# Reading an antibody interface on a DUF167 protein

The target is a DUF167 domain-containing protein from a Euryarchaeota archaeon, and the binder is an antibody Fv.

Target sequence: MRIEVVVRPGLRHIEEKEGRILVYTTEPKERNKANIDVTKQIAKYFSVSSGEVRIISGQSSRRKVFEIGDR

Starting design: VH: EVQLVESGGGLVQPGGSLRLSCAASGFTLSDYEMHWVRQAPGKGLEWVASIYSGTGVTSYADSVKGRFTISADTSKNTAYLQMNSLRAEDTAVYYCAREKLITDGLILPLGFEYWGQGTLVTVSS VL: DIQMTQSPSSLSASVGDRVTITCRASQSVGNFLAWYQQKPGSAPSLLIYSASSLQSGVPSRFSGSRSGTDFTLTISSLQPEDFATYYCQQLHSPRSMTFGQGTKVEIK

Folding the sequences together gives this model.
Amino acid sequence: MRIEVVVRPGLRHIEEKEGRILVYTTEPKERNKANIDVTKQIAKYFSVSSGEVRIISGQSSRRKVFEIGDR
Amino acid sequence: EVQLVESGGGLVQPGGSLRLSCAASGFTLSDYEMHWVRQAPGKGLEWVASIYSGTGVTSYADSVKGRFTISADTSKNTAYLQMNSLRAEDTAVYYCAREKLITDGLILPLGFEYWGQGTLVTVSS
Amino acid sequence: DIQMTQSPSSLSASVGDRVTITCRASQSVGNFLAWYQQKPGSAPSLLIYSASSLQSGVPSRFSGSRSGTDFTLTISSLQPEDFATYYCQQLHSPRSMTFGQGTKVEIK
């Protein structure tokens, strides 16, 4: 399963707005810190382990695509 | 024109094997998540498996996990369902389906926009 | 697994009737819910995606709505071609894209 999210600064939560998934993080935009936090939030939101969640595009962008599932 | 054509159904004995094919045309298979969905005679729909052949990521329903394998050959634009250790409860029409994508690149699990006509698998002694 | 419970399992209605079908998720699925129509001998066809968005080519008499874990398909004025079986599907769980049991809409 692939999902596109928009990452925003703010108190940690996920909301669905205007047909998009918004993921809020307080972690800095520096390299993997925000991406690691967003990955953990997505795993919790979809009730999967973090090892099943991977960023596949948008590593340095607010718009990111994640993949969930087995390889 | 988008088309999905399933083939490979037939009569098979319990414990046997069968491979279904889903020939896709009008789109590039590796751009979309593909699904198998089955429907037992007179019953509802049951999701079976999915593949995104762009990355090779798969998922399976618990009822088929370990017995069925979804795969794709992007050079033939074809998805497959290898069914092993078949049981009577696997008797169904098997559909392949393509997940919907919105044209502006929004990637979400939206639903199955295109379906084939189905192929019948009968598991009986 | 997320269970999707449809109600009613069947209904009889007349042309012009307002028809309402409900689907309840056993846990939150967000807006990751689709509705399908299936006529006898045919594959399902997509009606509604993302809980309330109308698929291209689907008549505007079809609509979808969400209240929490409860989802509703409404046909505002039933037409002869709408006698079919309807399914909801959740797409929130990546390992279990569960369908409801179906609702058969029959001519009265």
């Amino acid at each position: 399963m692939r999902i596109e999210v928009v990452v925003r600064p703010g108190l940690r939560h996920i909301e669905e707005k205007e047909g998009r998934i918004l993921v809020y993080t307080t972690e800095p935009k520096e390299r993997n810190k925000a991406n690691i936090d967003v990955t953990k939030q997505i795993a919790k939101y979809f009730s999967v382990s973090s090892g099943e969640v991977r960023i596949i595009s948008g590593q340095s962008s607010r718009r990111k695509v994640f993949e969930i599932g087995d390889r | 024109e988008v088309q999905l054509v399933e083939s490979g159904g037939g009569l098979v004995q319990p414990g046997g094997s069968l491979r279904l094919s889903c020939a896709a045309s009008g789109f590039t298979l590796s751009d979309y998540e593909m699904h198998w969905v089955r429907q037992a005679p007179g019953k509802g729909l049951e999701w079976v498996a999915s593949i995104y052949s762009g990355t090779g990521v798969t998922s399976y329903a618990d009822s088929v996990k370990g017995r069925f394998t979804i795969s794709a050959d992007t050079s033939k634009n074809t998805a497959y369902l290898q069914m092993n250790s078949l049981r009577a409860e696997d008797t169904a029409v098997y559909y392949c389906a393509r997940e919907k994508l919105i044209t502006d690149g929004l990637i979400l699990p939206l639903g199955f926009e295109y379906w084939g006509q189905g192929t019948l698998v009968t598991v009986s002694s | 697994d997320i269970q999707m419970t449809q109600s009613p399992s069947s209904l009889s209605a007349s042309v012009g009737d307002r028809v309402t079908i409900t689907c309840r998720a056993s846990q939150s699925v967000g807006n990751f819910l689709a509705w399908y129509q299936q006529k006898p001998g045919s594959a399902p066809s997509l009606l509604i995606y993302s809980a309330s968005s109308l698929q291209s080519g689907v008549p505007s008499r079809f609509s979808g709505s969400r209240s929490g874990t409860d989802f509703t398909l409404t046909i505002s004025s039933l037409q002869p071609e709408d006698f079919a079986t309807y399914y909801c599907q959740q797409l929130h769980s990546p390992r279990s894209m569960t369908f409801g049991q179906g609702t058969k809409v029959e001519i009265k």

In the starting design, VH lies against target strand residues M1, R2, E4 and E67 and reaches the tail at D70. VL meets target E16, I21 and the helical residues Y45, F46 and E52. Numbering is sequential along each chain.

All structures and binding effects here are computed by a model, with none measured at the bench. Each variant is built on and compared with the best design so far, called the template.

## The CDR3 loops and CDR-H2

Problem: VL R95 forms a salt bridge with target E52. What is the predicted effect of R95K on binding?

Solution: Positive. Lysine keeps the bridge, while VH E99 gains one to target R2 and VL N31 loses a hydrogen bond to target E16. The new bridge may help, though the contacts leave the cause unclear. This variant becomes the template.

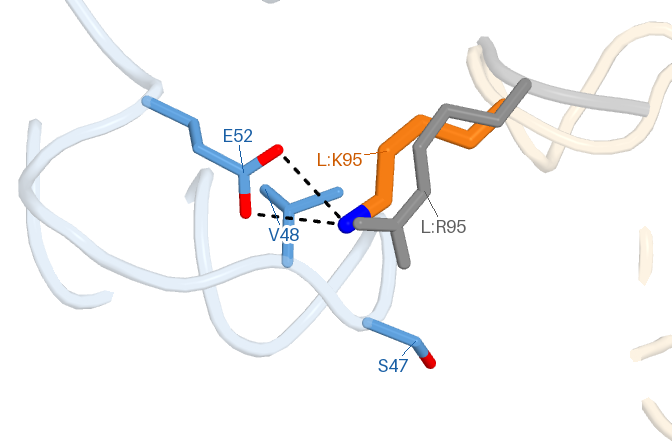
VL R95K near target V48 and E52, with the old side chain gray, the new one orange and target residues blue. In every panel, a dashed line is a polar contact in that particular model; the text follows the consensus of the predictions, so the two can differ.

Problem: VH L101 grazes target R2, VH I107 packs against R2 and V65 and pairs backbones with E4, and VH L108 rests on I21. What does L101D/I107Y/L108I do to predicted affinity?

Solution: Lowers it sharply. The model finds no reliable pose. The backbone pairing may need a precise loop shape, but no single edit can be blamed.

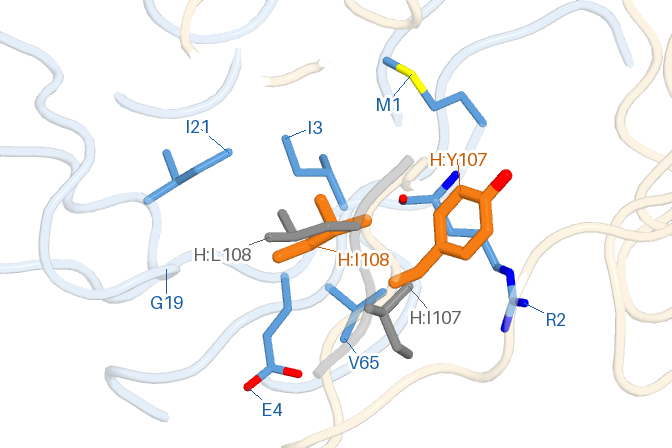
VH I107Y/L108I overlaid on the template's pose, near target R2, E4, I21 and V65.

Problem: VH V57 nestles against target E67, G69 and R71. How does V57Y look for binding?

Solution: Poor; predicted binding deteriorates. Tyrosine reaches target M1 and hydrogen-bonds to its backbone, but gives up R71. A compact side chain probably fits better.

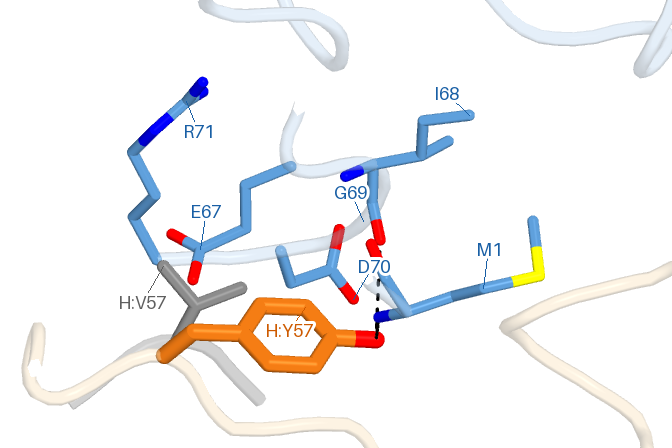
VH V57Y among target M1, E67, G69 and R71.

Problem: VL P94 sits against target M1 and I68. What is the modelled effect of P94L?

Solution: Strongly negative, with no dependable pose. Leucine is hydrophobic too, so proline's small, rigid ring is probably what matters.

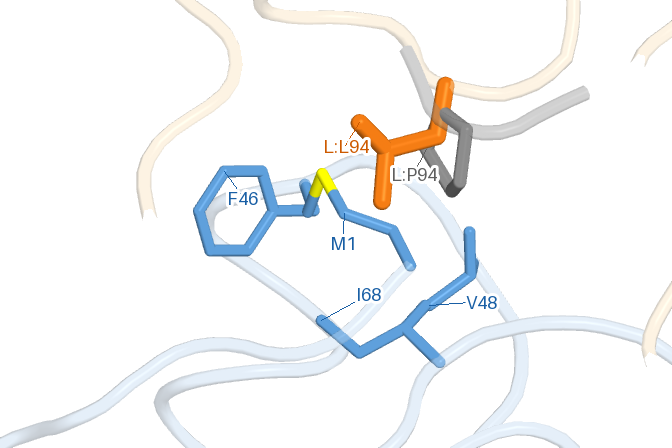
VL P94L beside target M1, F46, V48 and I68.

## Charged strands and the hydrophobic patch

Problem: VH Y52 lies against target R2 and hydrogen-bonds to it. What does Y52R do to predicted affinity?

Solution: Raises it. Arginine still lies against R2 and adds a salt bridge to target E67, which likely outweighs the neighboring like charge. Elsewhere, VL F32 gains target I3, while VH E99 loses its bridge and VH L108 leaves I21. Y52R joins the template.

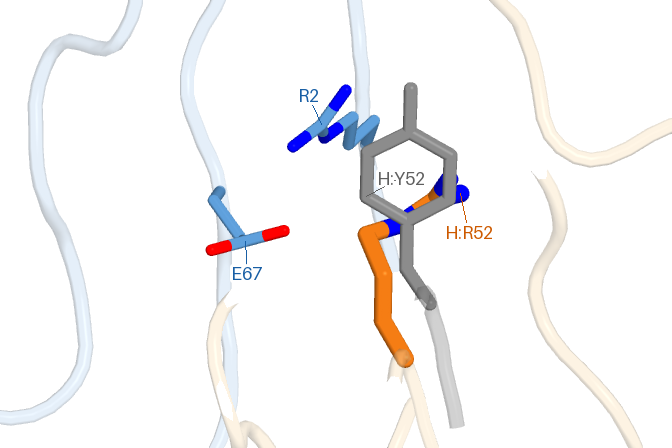
VH Y52R with target R2 and E67.

Problem: VL F32 covers target I3, I21 and F46. How does F32Y look?

Solution: Very poor; computed binding falls steeply. Tyrosine keeps I21 and F46, but both it and VH L108 lose I3. A polar hydroxyl is probably unwelcome on this greasy patch.

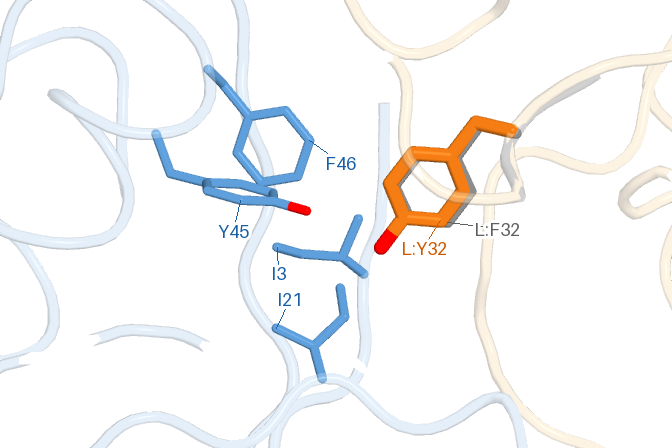
VL F32Y against target I3, I21 and F46.

Problem: VH T58 pairs backbones with target D70, VL F32 covers the hydrophobic patch, and VL K95 bridges to target E52. What is the predicted effect of VH T58Y with VL F32L/K95N?

Solution: Positive. VH Y58 keeps the pairing and lays its ring against target D70 and R71. VL L32 only brushes F46, and VL N95 holds E52 through a hydrogen bond. The added packing may pay for the lost contacts, though no edit is isolated. All three enter the template.

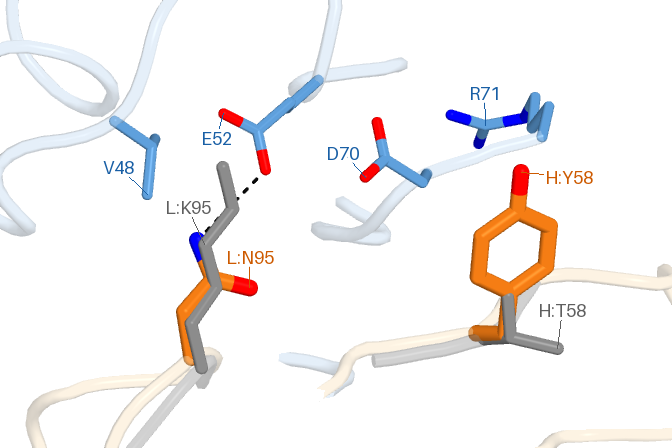
VH T58Y and VL K95N with target E52, D70 and R71.

Problem: VH V57 still touches target E67, G69 and R71. What does V57R do to expected affinity?

Solution: Lowers it. Arginine bridges to E67 and hydrogen-bonds to the backbones of target E52 and R71, but loses G69 and approaches the positive R54. As with tyrosine, extra bonds seem not to compensate for bulk.

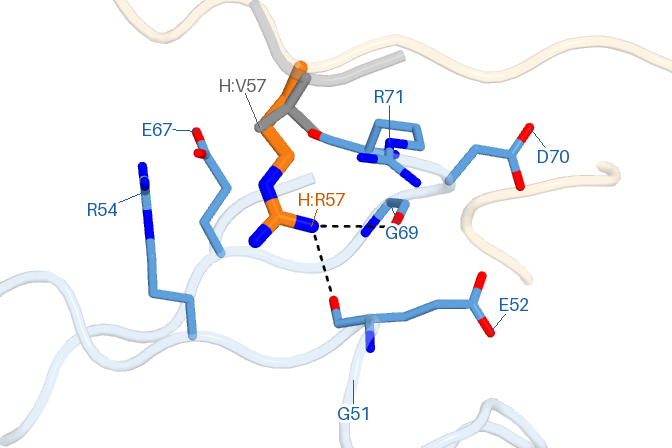
VH V57R near target E52, R54, E67 and R71.

Problem: VH E33 hydrogen-bonds to the backbone of target M1, VH R52 bridges to E67, and VH V57 packs beside it. How does E33D/R52Y/V57I look?

Solution: Very poor; the predicted complex has no settled pose. Restoring tyrosine undoes an earlier gain, and the shorter aspartate may miss M1, but their shares cannot be separated.

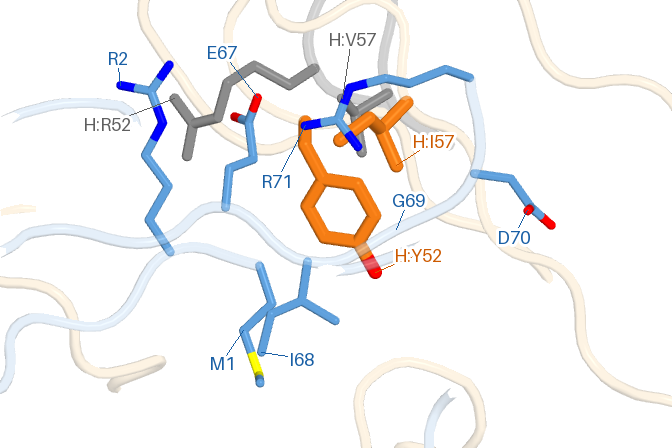
VH R52Y/V57I overlaid on the template's pose, near target M1, R2, E67 and G69.

## CDR-L1 and the heavy-chain loops

Problem: VH R52 bridges to target E67, VH L106 leans on R20, and VL G30 skims E16. What is the computed effect of VH R52S/L106F with VL G30T?

Solution: Strongly negative. VH F106 spreads over target E4, V6, R20 and R63, and VL T30 meets E16. However, VH S52 hardly reaches R2 or E67, and hydrogen bonds to target E16 and Y45 disappear. The added packing apparently cannot replace these polar contacts.

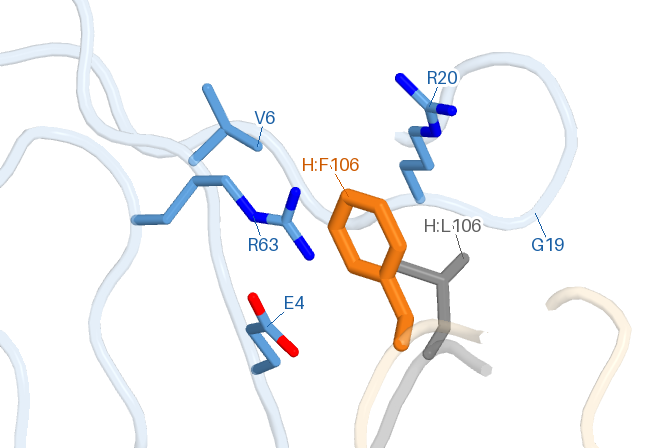
VH L106F among target E4, V6, R20 and R63.

Problem: VH T55 hydrogen-bonds to target E67, VL N31 does so to E16, and VL L91 grazes M1. What does VH T55I with VL N31Q/L91P do to predicted affinity?

Solution: Lowers it greatly, leaving the pose uncertain. Isoleucine lacks threonine's hydroxyl and proline restricts the backbone, so several causes are plausible.

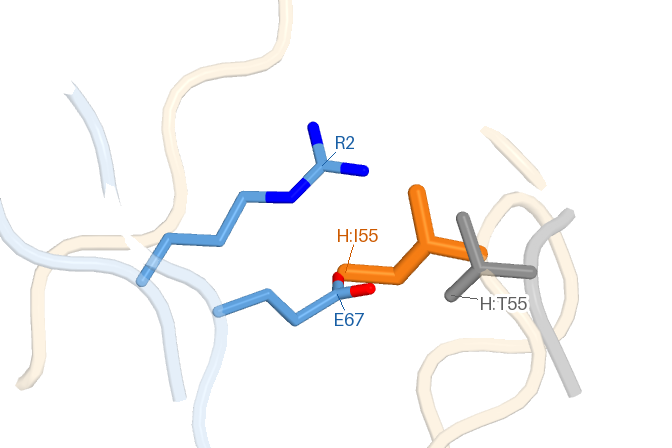
VH T55I overlaid on the template's pose, near target R2 and E67.

Problem: VH Y58 lies along target D70 and R71, VH P109 contacts M1, and VL G30 skims E16. How does VH Y58L/P109W with VL G30R look?

Solution: Very poor; predicted binding drops and no trustworthy pose emerges. Tryptophan may crowd M1, though either other edit could contribute.

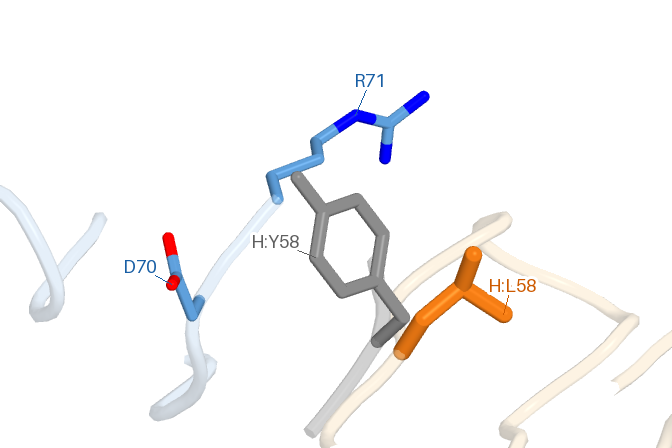
VH Y58L beside target D70 and R71.

Problem: VH G105 brushes target E4, VL N31 hydrogen-bonds to E16, and VL P94 contacts M1, V48 and I68. What is the predicted effect of VH G105E with VL N31P/P94F?

Solution: Strongly negative, without a credible pose. Glutamate could repel E4, proline cannot donate asparagine's hydrogen bonds, and phenylalanine removes a proline that already resisted replacement.

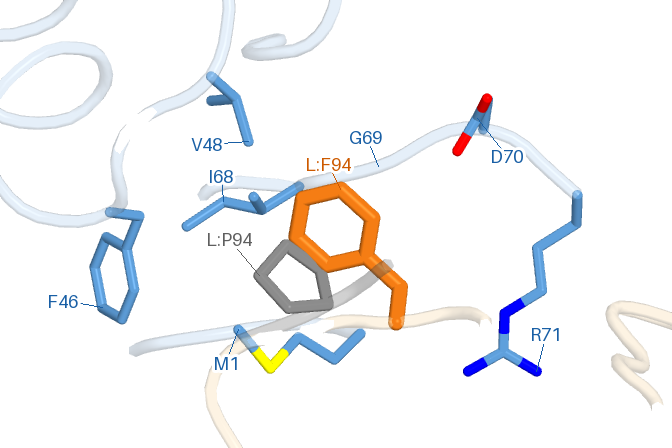
VL P94F near target M1, F46, V48 and I68.

## The rim and the target's tail

Problem: VL L91 makes only glancing contact with target M1. What does L91P alone do to modelled affinity?

Solution: Lowers it sharply. Proline holds no stable target contact, VL H92 loses its hydrogen bond to target Y45, VL P94 loses V48, and VH L108 loses I3. The edit probably distorts CDR-L3, and could account for the earlier result that included it.

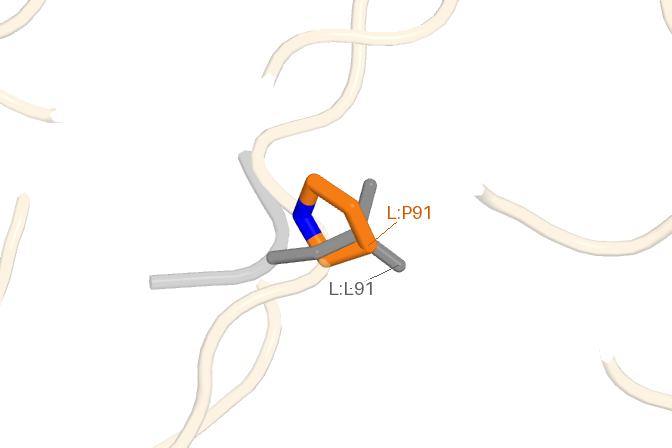
Close-up of VL L91P, with the old binder overlaid on the new pose.

Problem: VH G56 sits just within reach of target D70 and R71. How does G56K look?

Solution: Unremarkable, with predicted binding about the same. Lysine makes equally faint contact, probably pointing into solvent. The template keeps glycine.

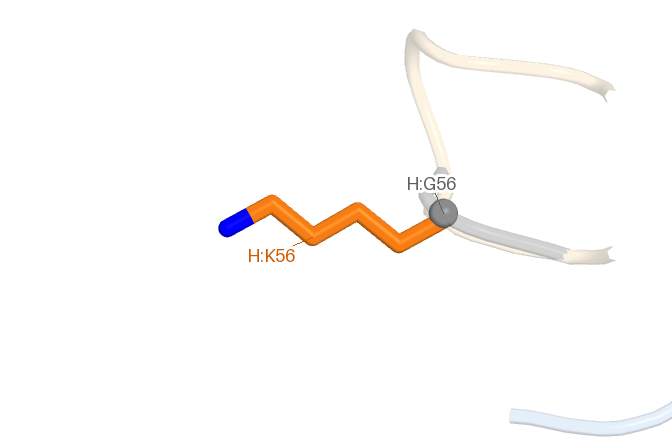
Close-up of VH G56K.

Problem: VH Y58 lies along target D70 and R71, VH L108 contacts I3, and VL G30 skims E16. What is the computed effect of VH Y58E/L108R with VL G30L?

Solution: Strongly negative; the model cannot place the binder reliably. An acid beside D70 and a charge against hydrophobic I3 are both plausible causes.

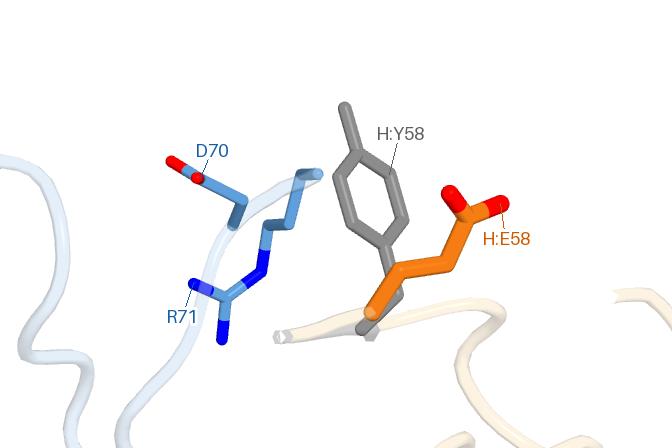
VH Y58E overlaid on the template's pose, beside target D70 and R71.

## What the target wants

The best design carries VH Y52R/T58Y and VL F32L/R95N. Its modelled interface is confident, and it is predicted to bind far better than the start.

Final design: VH: EVQLVESGGGLVQPGGSLRLSCAASGFTLSDYEMHWVRQAPGKGLEWVASIRSGTGVYSYADSVKGRFTISADTSKNTAYLQMNSLRAEDTAVYYCAREKLITDGLILPLGFEYWGQGTLVTVSS VL: DIQMTQSPSSLSASVGDRVTITCRASQSVGNLLAWYQQKPGSAPSLLIYSASSLQSGVPSRFSGSRSGTDFTLTISSLQPEDFATYYCQQLHSPNSMTFGQGTKVEIK

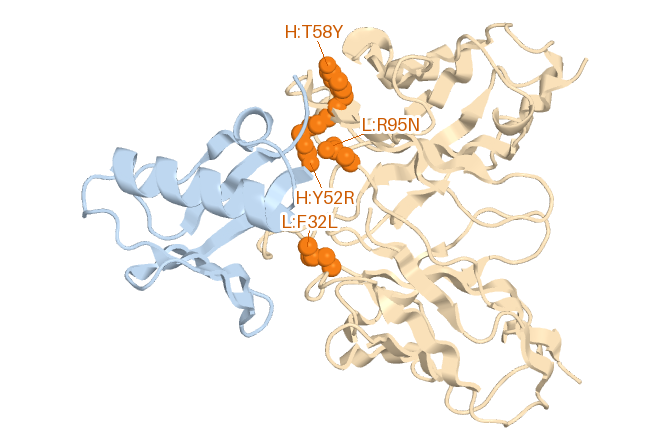
The final complex, with the target pale blue, the binder pale orange and side chains that differ from the start as orange spheres.

The predictions favor arginine at VH 52 and the hydroxyl of VH T55 facing target E67, with compact valine at VH 57. Backbone pairing holds target E4 through VH I107 and target D70 through VH 58, where tyrosine adds packing in the best design.

Target M1, I3, V48 and I68 suit modest nonpolar side chains, supplied by VH L108, VH P109 and VL P94. VL 32 accepts phenylalanine or, alongside other edits, leucine. Polar partners complete the interface: VH E33 for the backbone of target M1, VL N31 and R66 for E16, VL H92 for Y45, and lysine or asparagine at VL 95 for E52.

The predictions argue against bulk at VH 57, tyrosine at VL 32, proline at VL 91 and replacing VL P94. Extra contacts alone are a poor guide, since several variants gain them and are still predicted to bind worse.